Designing a minibinder against the iron-sulfur cluster insertion protein ErpA

A phenylalanine lies two places from the end of the target chain, offering an aromatic ring beside a run of glycines and cysteines. The target is ErpA from Alphaproteobacteria, possibly a single domain of it, and the binder has 77 residues. All structures and effects on binding here are computed predictions, not measurements.

Target sequence: MEEIKGIRATKSAASKVVELMEAENSGEVMLRVSVAAGGCSGFEYSFALDDKETSQDIIFESNGIKLIIDEVSLDLLAGSEVDYVDDLAGASFRLKIPNATAACGCGISFSV

Starting binder: DPNIEVKLFMRPKNGGRRMVVLMAINGEPVLRRAASVKDDRERDRFLEEMYEEFKKLIPPDKAKRAYDRMKAWAAAQ

Predicted structure:
Amino acid sequence: MEEIKGIRATKSAASKVVELMEAENSGEVMLRVSVAAGGCSGFEYSFALDDKETSQDIIFESNGIKLIIDEVSLDLLAGSEVDYVDDLAGASFRLKIPNATAACGCGISFSV
Amino acid sequence: DPNIEVKLFMRPKNGGRRMVVLMAINGEPVLRRAASVKDDRERDRFLEEMYEEFKKLIPPDKAKRAYDRMKAWAAAQ
Repeated sequence: MEEIKGIRATKSAASKVVELMEAENSGEVMLRVSVAAGGCSGFEYSFALDDKETSQDIIFESNGIKLIIDEVSLDLLAGSEVDYVDDLAGASFRLKIPNATAACGCGISFSV
Repeated sequence: DPNIEVKLFMRPKNGGRRMVVLMAINGEPVLRRAASVKDDRERDRFLEEMYEEFKKLIPPDKAKRAYDRMKAWAAAQ
């Protein structure tokens, strides 16, 4: 049986998700991770709290929270880790990709 | 004028290649599609399918330019 590589969250990211759930009095939200096309420098990742799963979604549990990701995004992000970082540039969720290829290194990105 | 952004990604997988196409319009994702392809014929078929999807989402001339860019890049790989 072939194991599916997933995504995971640091304790920092998990704590922030719990904090956000408590602030909204939401009991069963998940952190959705998706990819979108970017400019010629790459593509963007997005993070959102989501309580609805579709048939194309896969759920991973990490550090007490659920991460939700569509199949296509998982093709690009498998093995990655979601972190939450609060530094001088600001506070945000960030994605650590363990074998980062430049977005243009294994593909093409453009505007029309 | 809408800002239309496209990305094509190809990586090795299970003896073939996995292809992913993404499109965003003004920063909003409008298309995410993937396929496993065994050879150049299947690769080209997937790209033709993406061209049909593009025509549903953006003007035909822009769909053609996006398709041509992807096809040229893929053929060079």

The binder's first strand pairs with the target's last, joining binder Ile4, Val6, Leu8 and Met10 by backbone hydrogen bonds to target Val112, Phe110, Ile108 and Cys106, respectively. The binder's second helix covers this stretch, while its other strands meet target Val35 to Ala37 and Asp70 to Leu76. Each design mutates the baseline, meaning the best binder so far, and is compared with it.

What does A24S do in the binder's second strand? It is predicted to improve binding. Alanine only grazes target Ala37, whereas serine rests against it and hydrogen bonds to its backbone. Binder Lys7 also gains a hydrogen bond to target Ser109. A small hydroxyl seems well suited to this exposed backbone, and A24S joins the baseline.

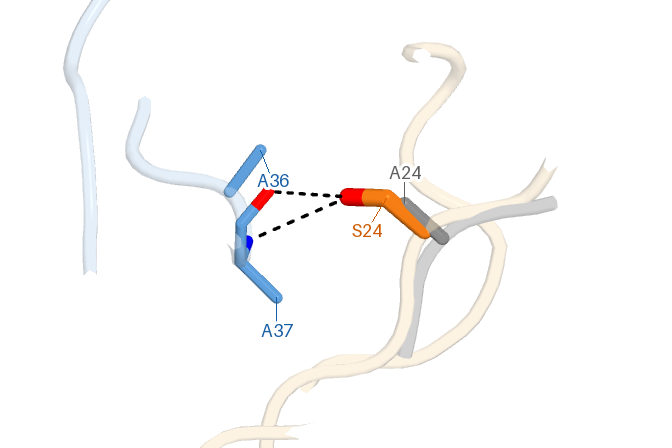
A24S beside target Ala36 and Ala37, with the old side chain gray, the new one orange and target residues blue. In every panel, a dashed line is a polar contact in that particular model; the text counts only contacts that most of the models share.

How does serine fare in the first strand, as V6S? The design scores far below the baseline. Valine lies against target Phe110 while their backbones pair, but with serine the model cannot place the binder reliably. Serine offers little nonpolar surface and favors strands less, which may undermine both interactions.

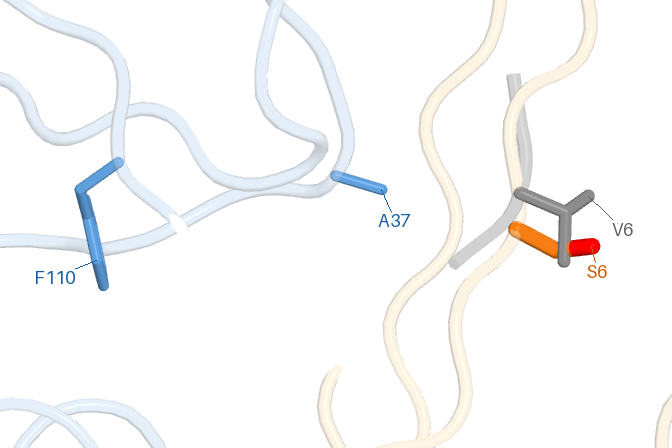
V6S with target Ala37 and Phe110.

What happens when L22F, M23F, R32K and R65K are combined? The design is predicted to bind worse. In the second strand, binder Phe22 adds target Ala36 and Phe43 to leucine's contacts with Val35 and Ala37, while binder Phe23 loses a faint touch on Ala37. Binder Lys32 keeps the salt bridge to target Asp70, and binder Lys65 settles against target Val112. However, binder Ser24 loses its hydrogen bond, Lys13 its salt bridge to target Asp75, and Phe9 its contact with target Leu76. These losses may outweigh the gains, though no single mutation can be blamed.

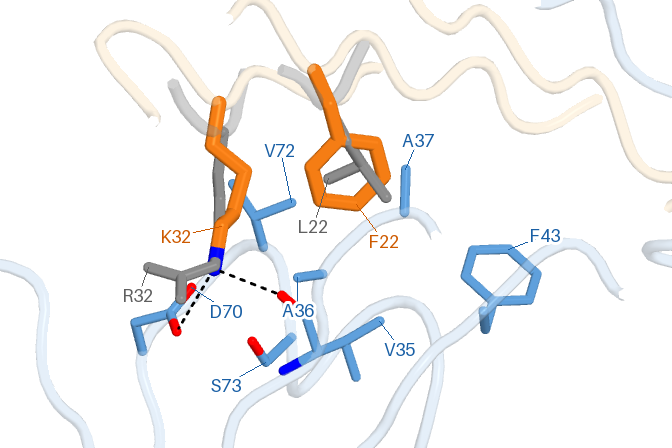
L22F and R32K with target Val35, Ala37, Phe43, Asp70 and Val72.

What about M10A, R11H, S24A and R65Y together? The calculation strongly disfavors them and yields no dependable complex. In the baseline, binder Met10 pairs with target Cys106, Arg11 forms a salt bridge and a hydrogen bond with target Asp75, Ser24 bonds to target Ala37, and Arg65 brushes target Val112. Histidine is shorter than arginine and usually neutral, and alanine lacks serine's hydroxyl, so several polar links may fail at once.

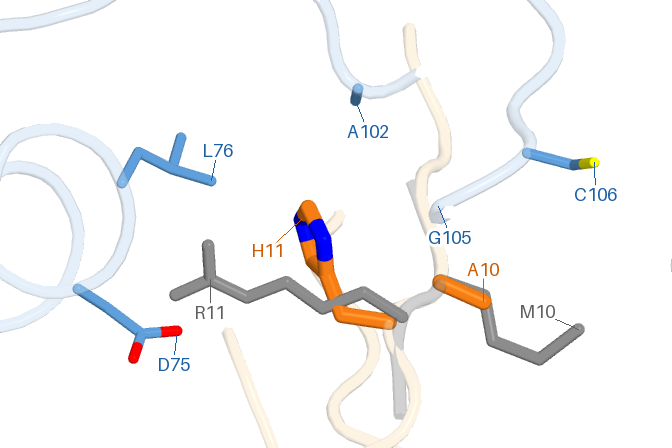
R11H and M10A laid onto the earlier design's pose, near target Asp75, Leu76 and Cys106.

How does W73V affect the binder's second helix? It is predicted to impair binding severely. Tryptophan spans target Cys106, Gly107 and Ile108, and with valine no trustworthy arrangement emerges. Glycine leaves the backbone open to a broad, flat ring, and valine is probably too small to cover that surface.

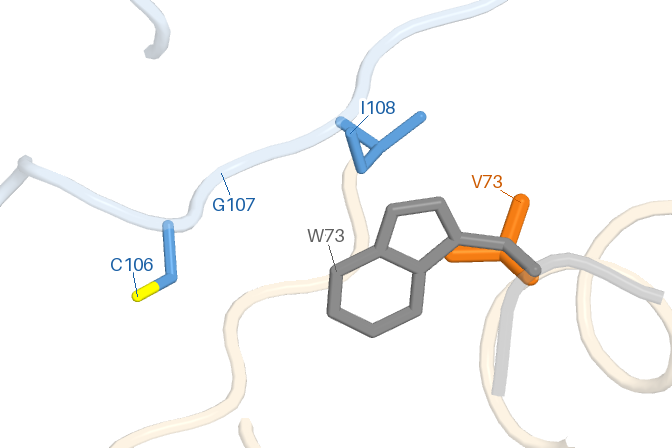
W73V with target Cys106, Gly107 and Ile108.

What does L22F do by itself? It scores below the baseline. Leucine fits against target Val35 and Ala37, but the phenylalanine design has an uncertain placement, so its contacts cannot be read. The rigid ring may fit poorly here, and it could have contributed to the earlier combination's decline.

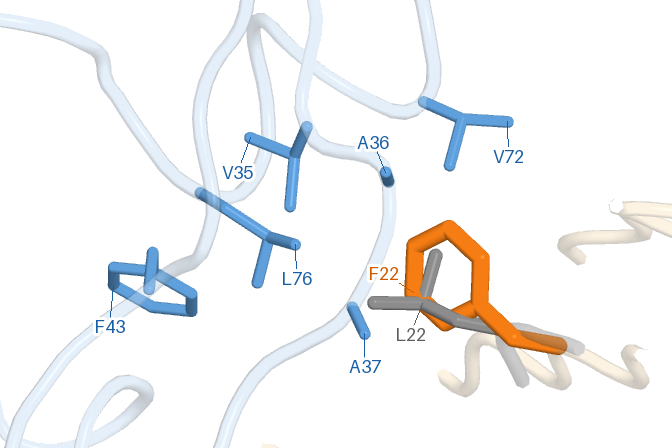
L22F with target Val35, Ala36, Ala37 and Phe43.

What follows from V6I in the first strand? Predicted binding is essentially unchanged. Isoleucine keeps both the backbone pairing and the side-chain contact with target Phe110. Set beside the serine result, this suggests that the position needs a branched, nonpolar residue but gains nothing from an extra carbon. The baseline keeps valine.

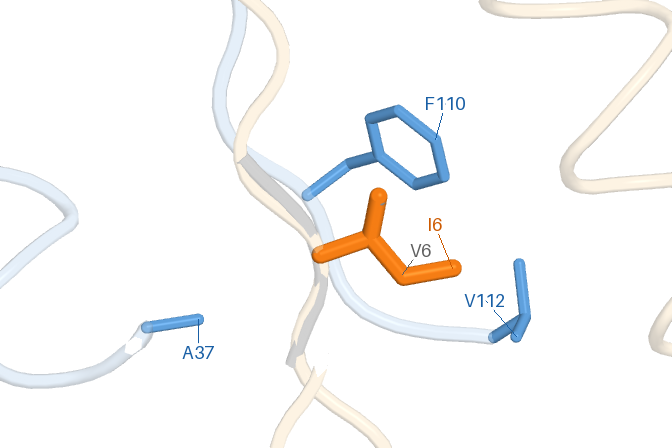
V6I with target Ala37, Phe110 and Val112.

How do I4T, L8I, L22V and R69K fare as a group? They are disfavored by the calculation. Binder Thr4 and Ile8 still pair with target Val112 and Ile108, and binder Lys69 still meets target Phe110. Binder Val22 trades target Val35 for Ala36, and binder Arg11 gains target Leu76. With so much preserved, the contacts do not clearly explain the decline, though shorter side chains may fit less snugly.

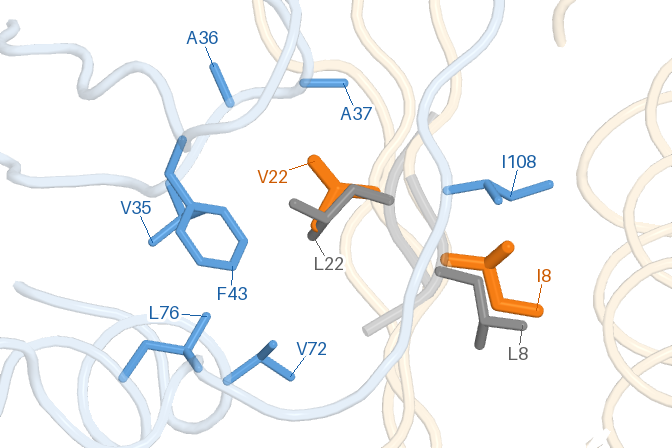
L22V and L8I with target Val35, Ala36, Ala37 and Ile108.

What is the effect of R11G, L22M, M23Q and S24M? This design is predicted to bind worse, and the binder shifts on the target. Binder Gly11 gives up arginine's bonds to target Asp75 and only skims Gly105. Binder Met22 leaves target Val35 and Ala37 for Val72, while binder Gln23 and Met24 make no lasting contact. Binder Lys13 and Arg18 also lose interactions with target Asp75, and binder Lys7 its bond to target Ser109. Removing polar anchors on both sides plausibly lets the binder slide.

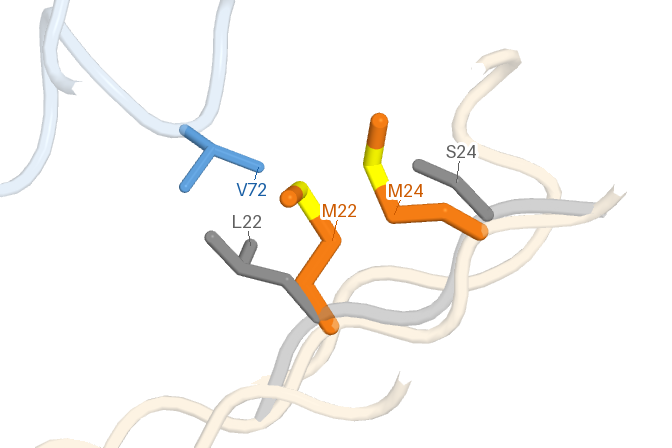
L22M and S24M near target Val72, with the old binder laid onto the new pose.

What does K7S do in the middle of the first strand? It is predicted to improve binding greatly. Lysine touches target Gly42 and hydrogen bonds to Ser109, whereas serine stays against Gly42 and bonds to its backbone. Binder Glu5 now reaches target Ala37, and binder Phe9 reaches target Gly42. The short side chain probably lets this glycine-rich target loop draw closer. K7S is carried forward alongside A24S.

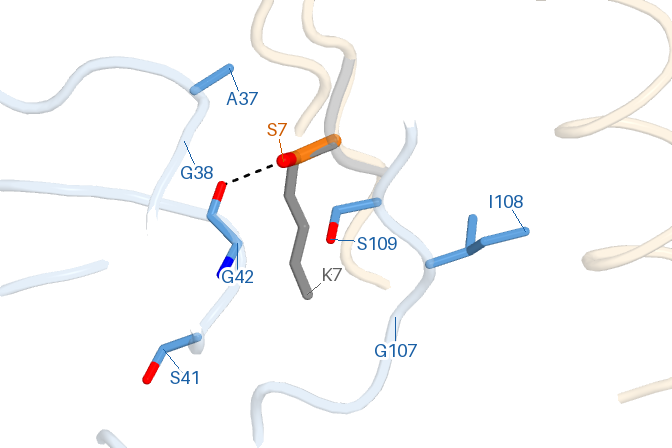
K7S with target Ala37, Ser41, Gly42 and Ser109.

How does the new baseline respond to V20E, L22M, R33W and R65I? The design scores far below it. Binder Val20 lies against target Asp75 and Leu76, so glutamate brings a negative charge close to another. Binder Met22 exchanges target Val35 and Ala37 for Ala36, binder Trp33 loses a slight touch on target Val72, and binder Ile65 meets target Val112. Binder Ser7 also leaves target Gly42 for Ala37 and Ser109. Charge repulsion is a likely contributor, but it is not tested alone.

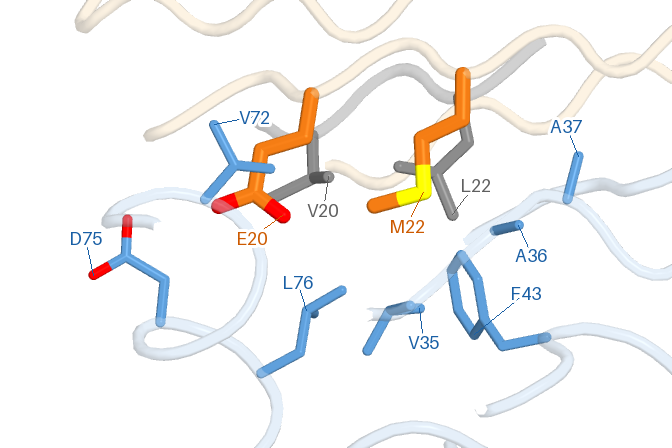
L22M and V20E with target Val35, Ala36, Val72, Asp75 and Leu76.

What happens with L8W in the paired strand? The calculation disfavors it heavily. Tryptophan keeps leucine's interactions with target Ile108 and also reaches Phe110. Yet binder Val6 and Ala66 lose their packing against that ring, and binder Met10 loses its backbone bond to target Cys106. Despite some new contacts elsewhere, the bulky side chain appears to displace its neighbors and loosen the strand pairing.

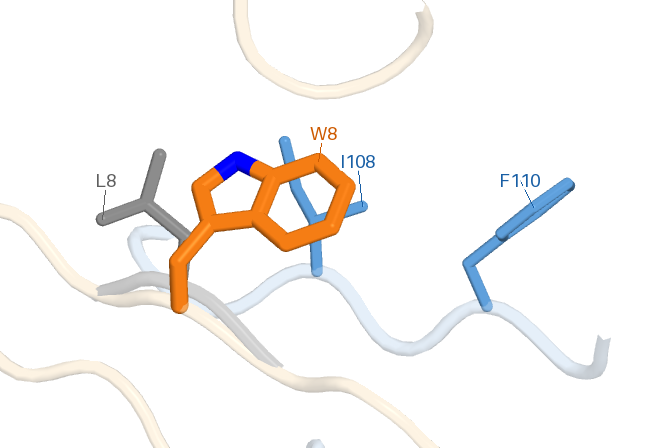
L8W with target Ile108 and Phe110.

What comes of R11Q, V20Q, I58F and A66Q? Together they are predicted to impair binding sharply, and the model settles on no reliable complex. In the baseline, binder Arg11 engages target Asp75 and Cys104, Val20 meets target Asp75 and Leu76, Ile58 grazes target Val112, and Ala66 nestles against target Phe110 and Val112. The glutamines remove a positive charge and put longer, polar groups at two nonpolar positions, any of which could matter.

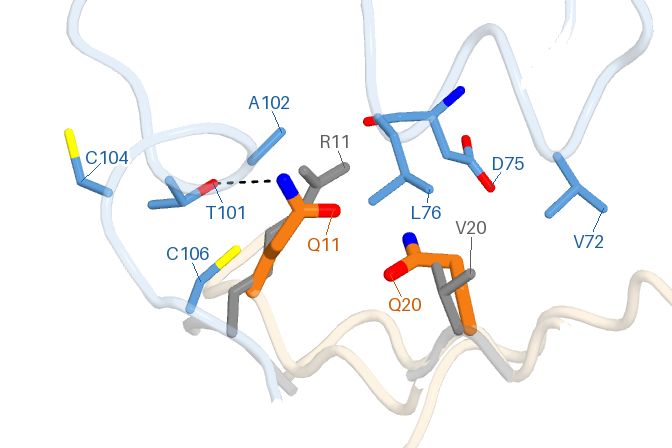
R11Q and V20Q with target Val72, Asp75, Leu76 and Cys104.

What does I58L do in the loop before the binder's second helix? It scores about level with the baseline. Isoleucine makes only marginal contact with target Val112, and leucine makes none that persists. That contact seems to contribute little, and isoleucine stays.

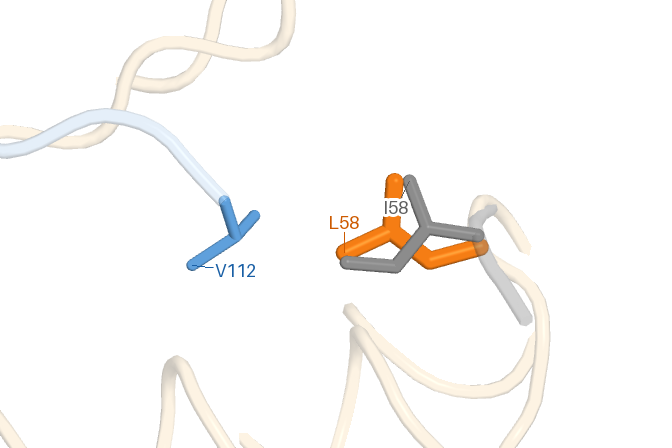
I58L near target Val112.

How does P29W fare in the binder's third strand? It is predicted to bind worse. Tryptophan touches target Ala36 just as proline does, finding no new partner for its large ring. Binder Ser7 gains a bond to target Ser109, but binder Leu8 loses its packing against target Ile108. The added bulk may disturb how the binder sits, although the link to that loss is unclear.

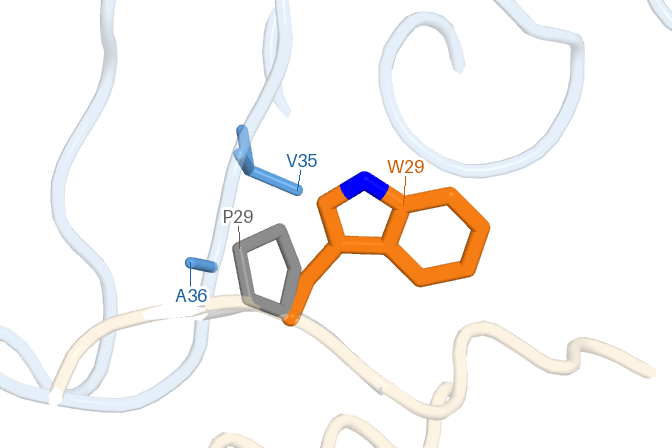
P29W with target Val35 and Ala36.

What results from V20I, P29S, R33Q and R45A? The calculation favors this set. Binder Ile20 keeps target Asp75 and Leu76, Ser29 keeps target Ala36, and Gln33 still only brushes target Val72. Binder position 45, in the first helix, has no stable target contact before or after. The one addition is a hydrogen bond from binder Arg11 to the backbone of target Cys104. Isoleucine may fill its space better, but the contacts cannot assign the credit. All four mutations enter the baseline.

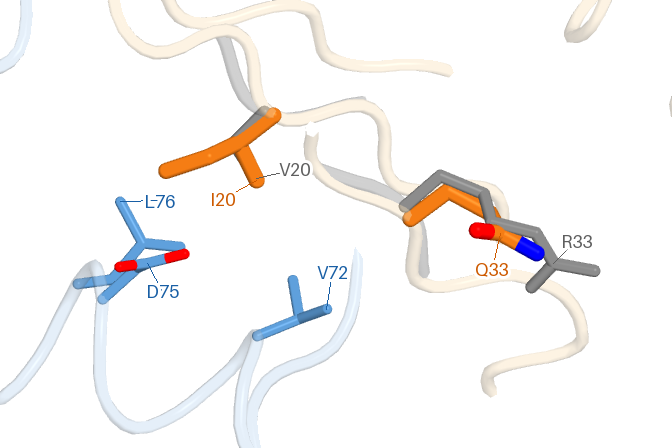
V20I and R33Q with target Val72, Asp75 and Leu76.

What does L22F do on this baseline? It scores far below the leucine version. The ring keeps target Val35 and Ala37 and adds Ala36, Val72 and Leu76. Meanwhile binder Leu8 loses its packing against target Ile108, and binder Arg11 loses its hold on target Cys104. The ring may act as a wedge, gaining local contacts at the expense of the paired strand.

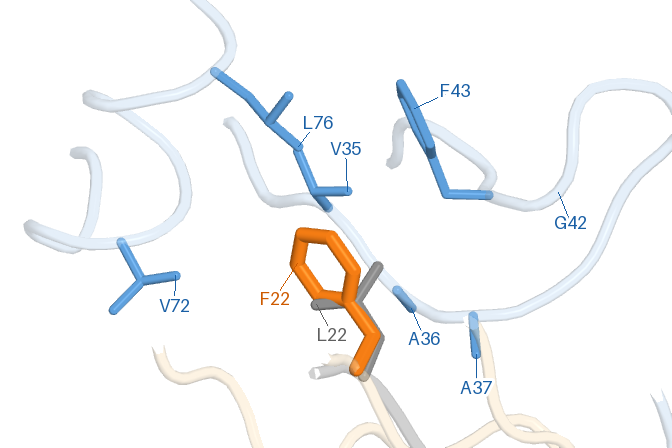
L22F with target Val35, Ala36, Ala37, Val72 and Leu76.

The best design overall carries K7S, V20I, A24S, P29S, R33Q and R45A. It is predicted to bind far better than the starting binder, with a confidently modelled interface.

Final binder: DPNIEVSLFMRPKNGGRRMIVLMSINGESVLRQAASVKDDRERDAFLEEMYEEFKKLIPPDKAKRAYDRMKAWAAAQ

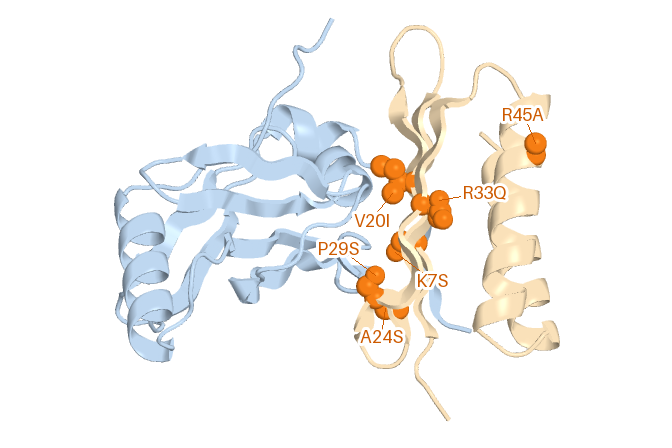
The whole final complex, with the target pale blue, the binder pale orange and side chains that differ from the start as orange spheres.

The predictions favor a binder that pairs along target Cys106 to Val112 through binder positions 4, 6, 8 and 10 and covers that strand with well-fitted nonpolar groups. That means valine or isoleucine at binder position 6, leucine at 8 and a broad tryptophan at 73. Small serines at binder positions 7 and 24 are favored for bonding to the backbone of target Gly42 and Ala37, with leucine at binder position 22 against target Val35 and Ala37.

Around the target's acidic residues, the best design keeps binder Arg11, Lys13 and Arg18 by Asp75, binder Arg32 by Asp70, and a nonpolar residue at binder position 20, though none of these is tested alone. The calculations disfavor serine at binder position 6, valine at 73, large rings at 8, 22 and 29, and combinations that remove binder Arg11 or put an acid beside target Asp75. Extra contacts from a bulky side chain are not expected to help when they cost the packing along the paired strand.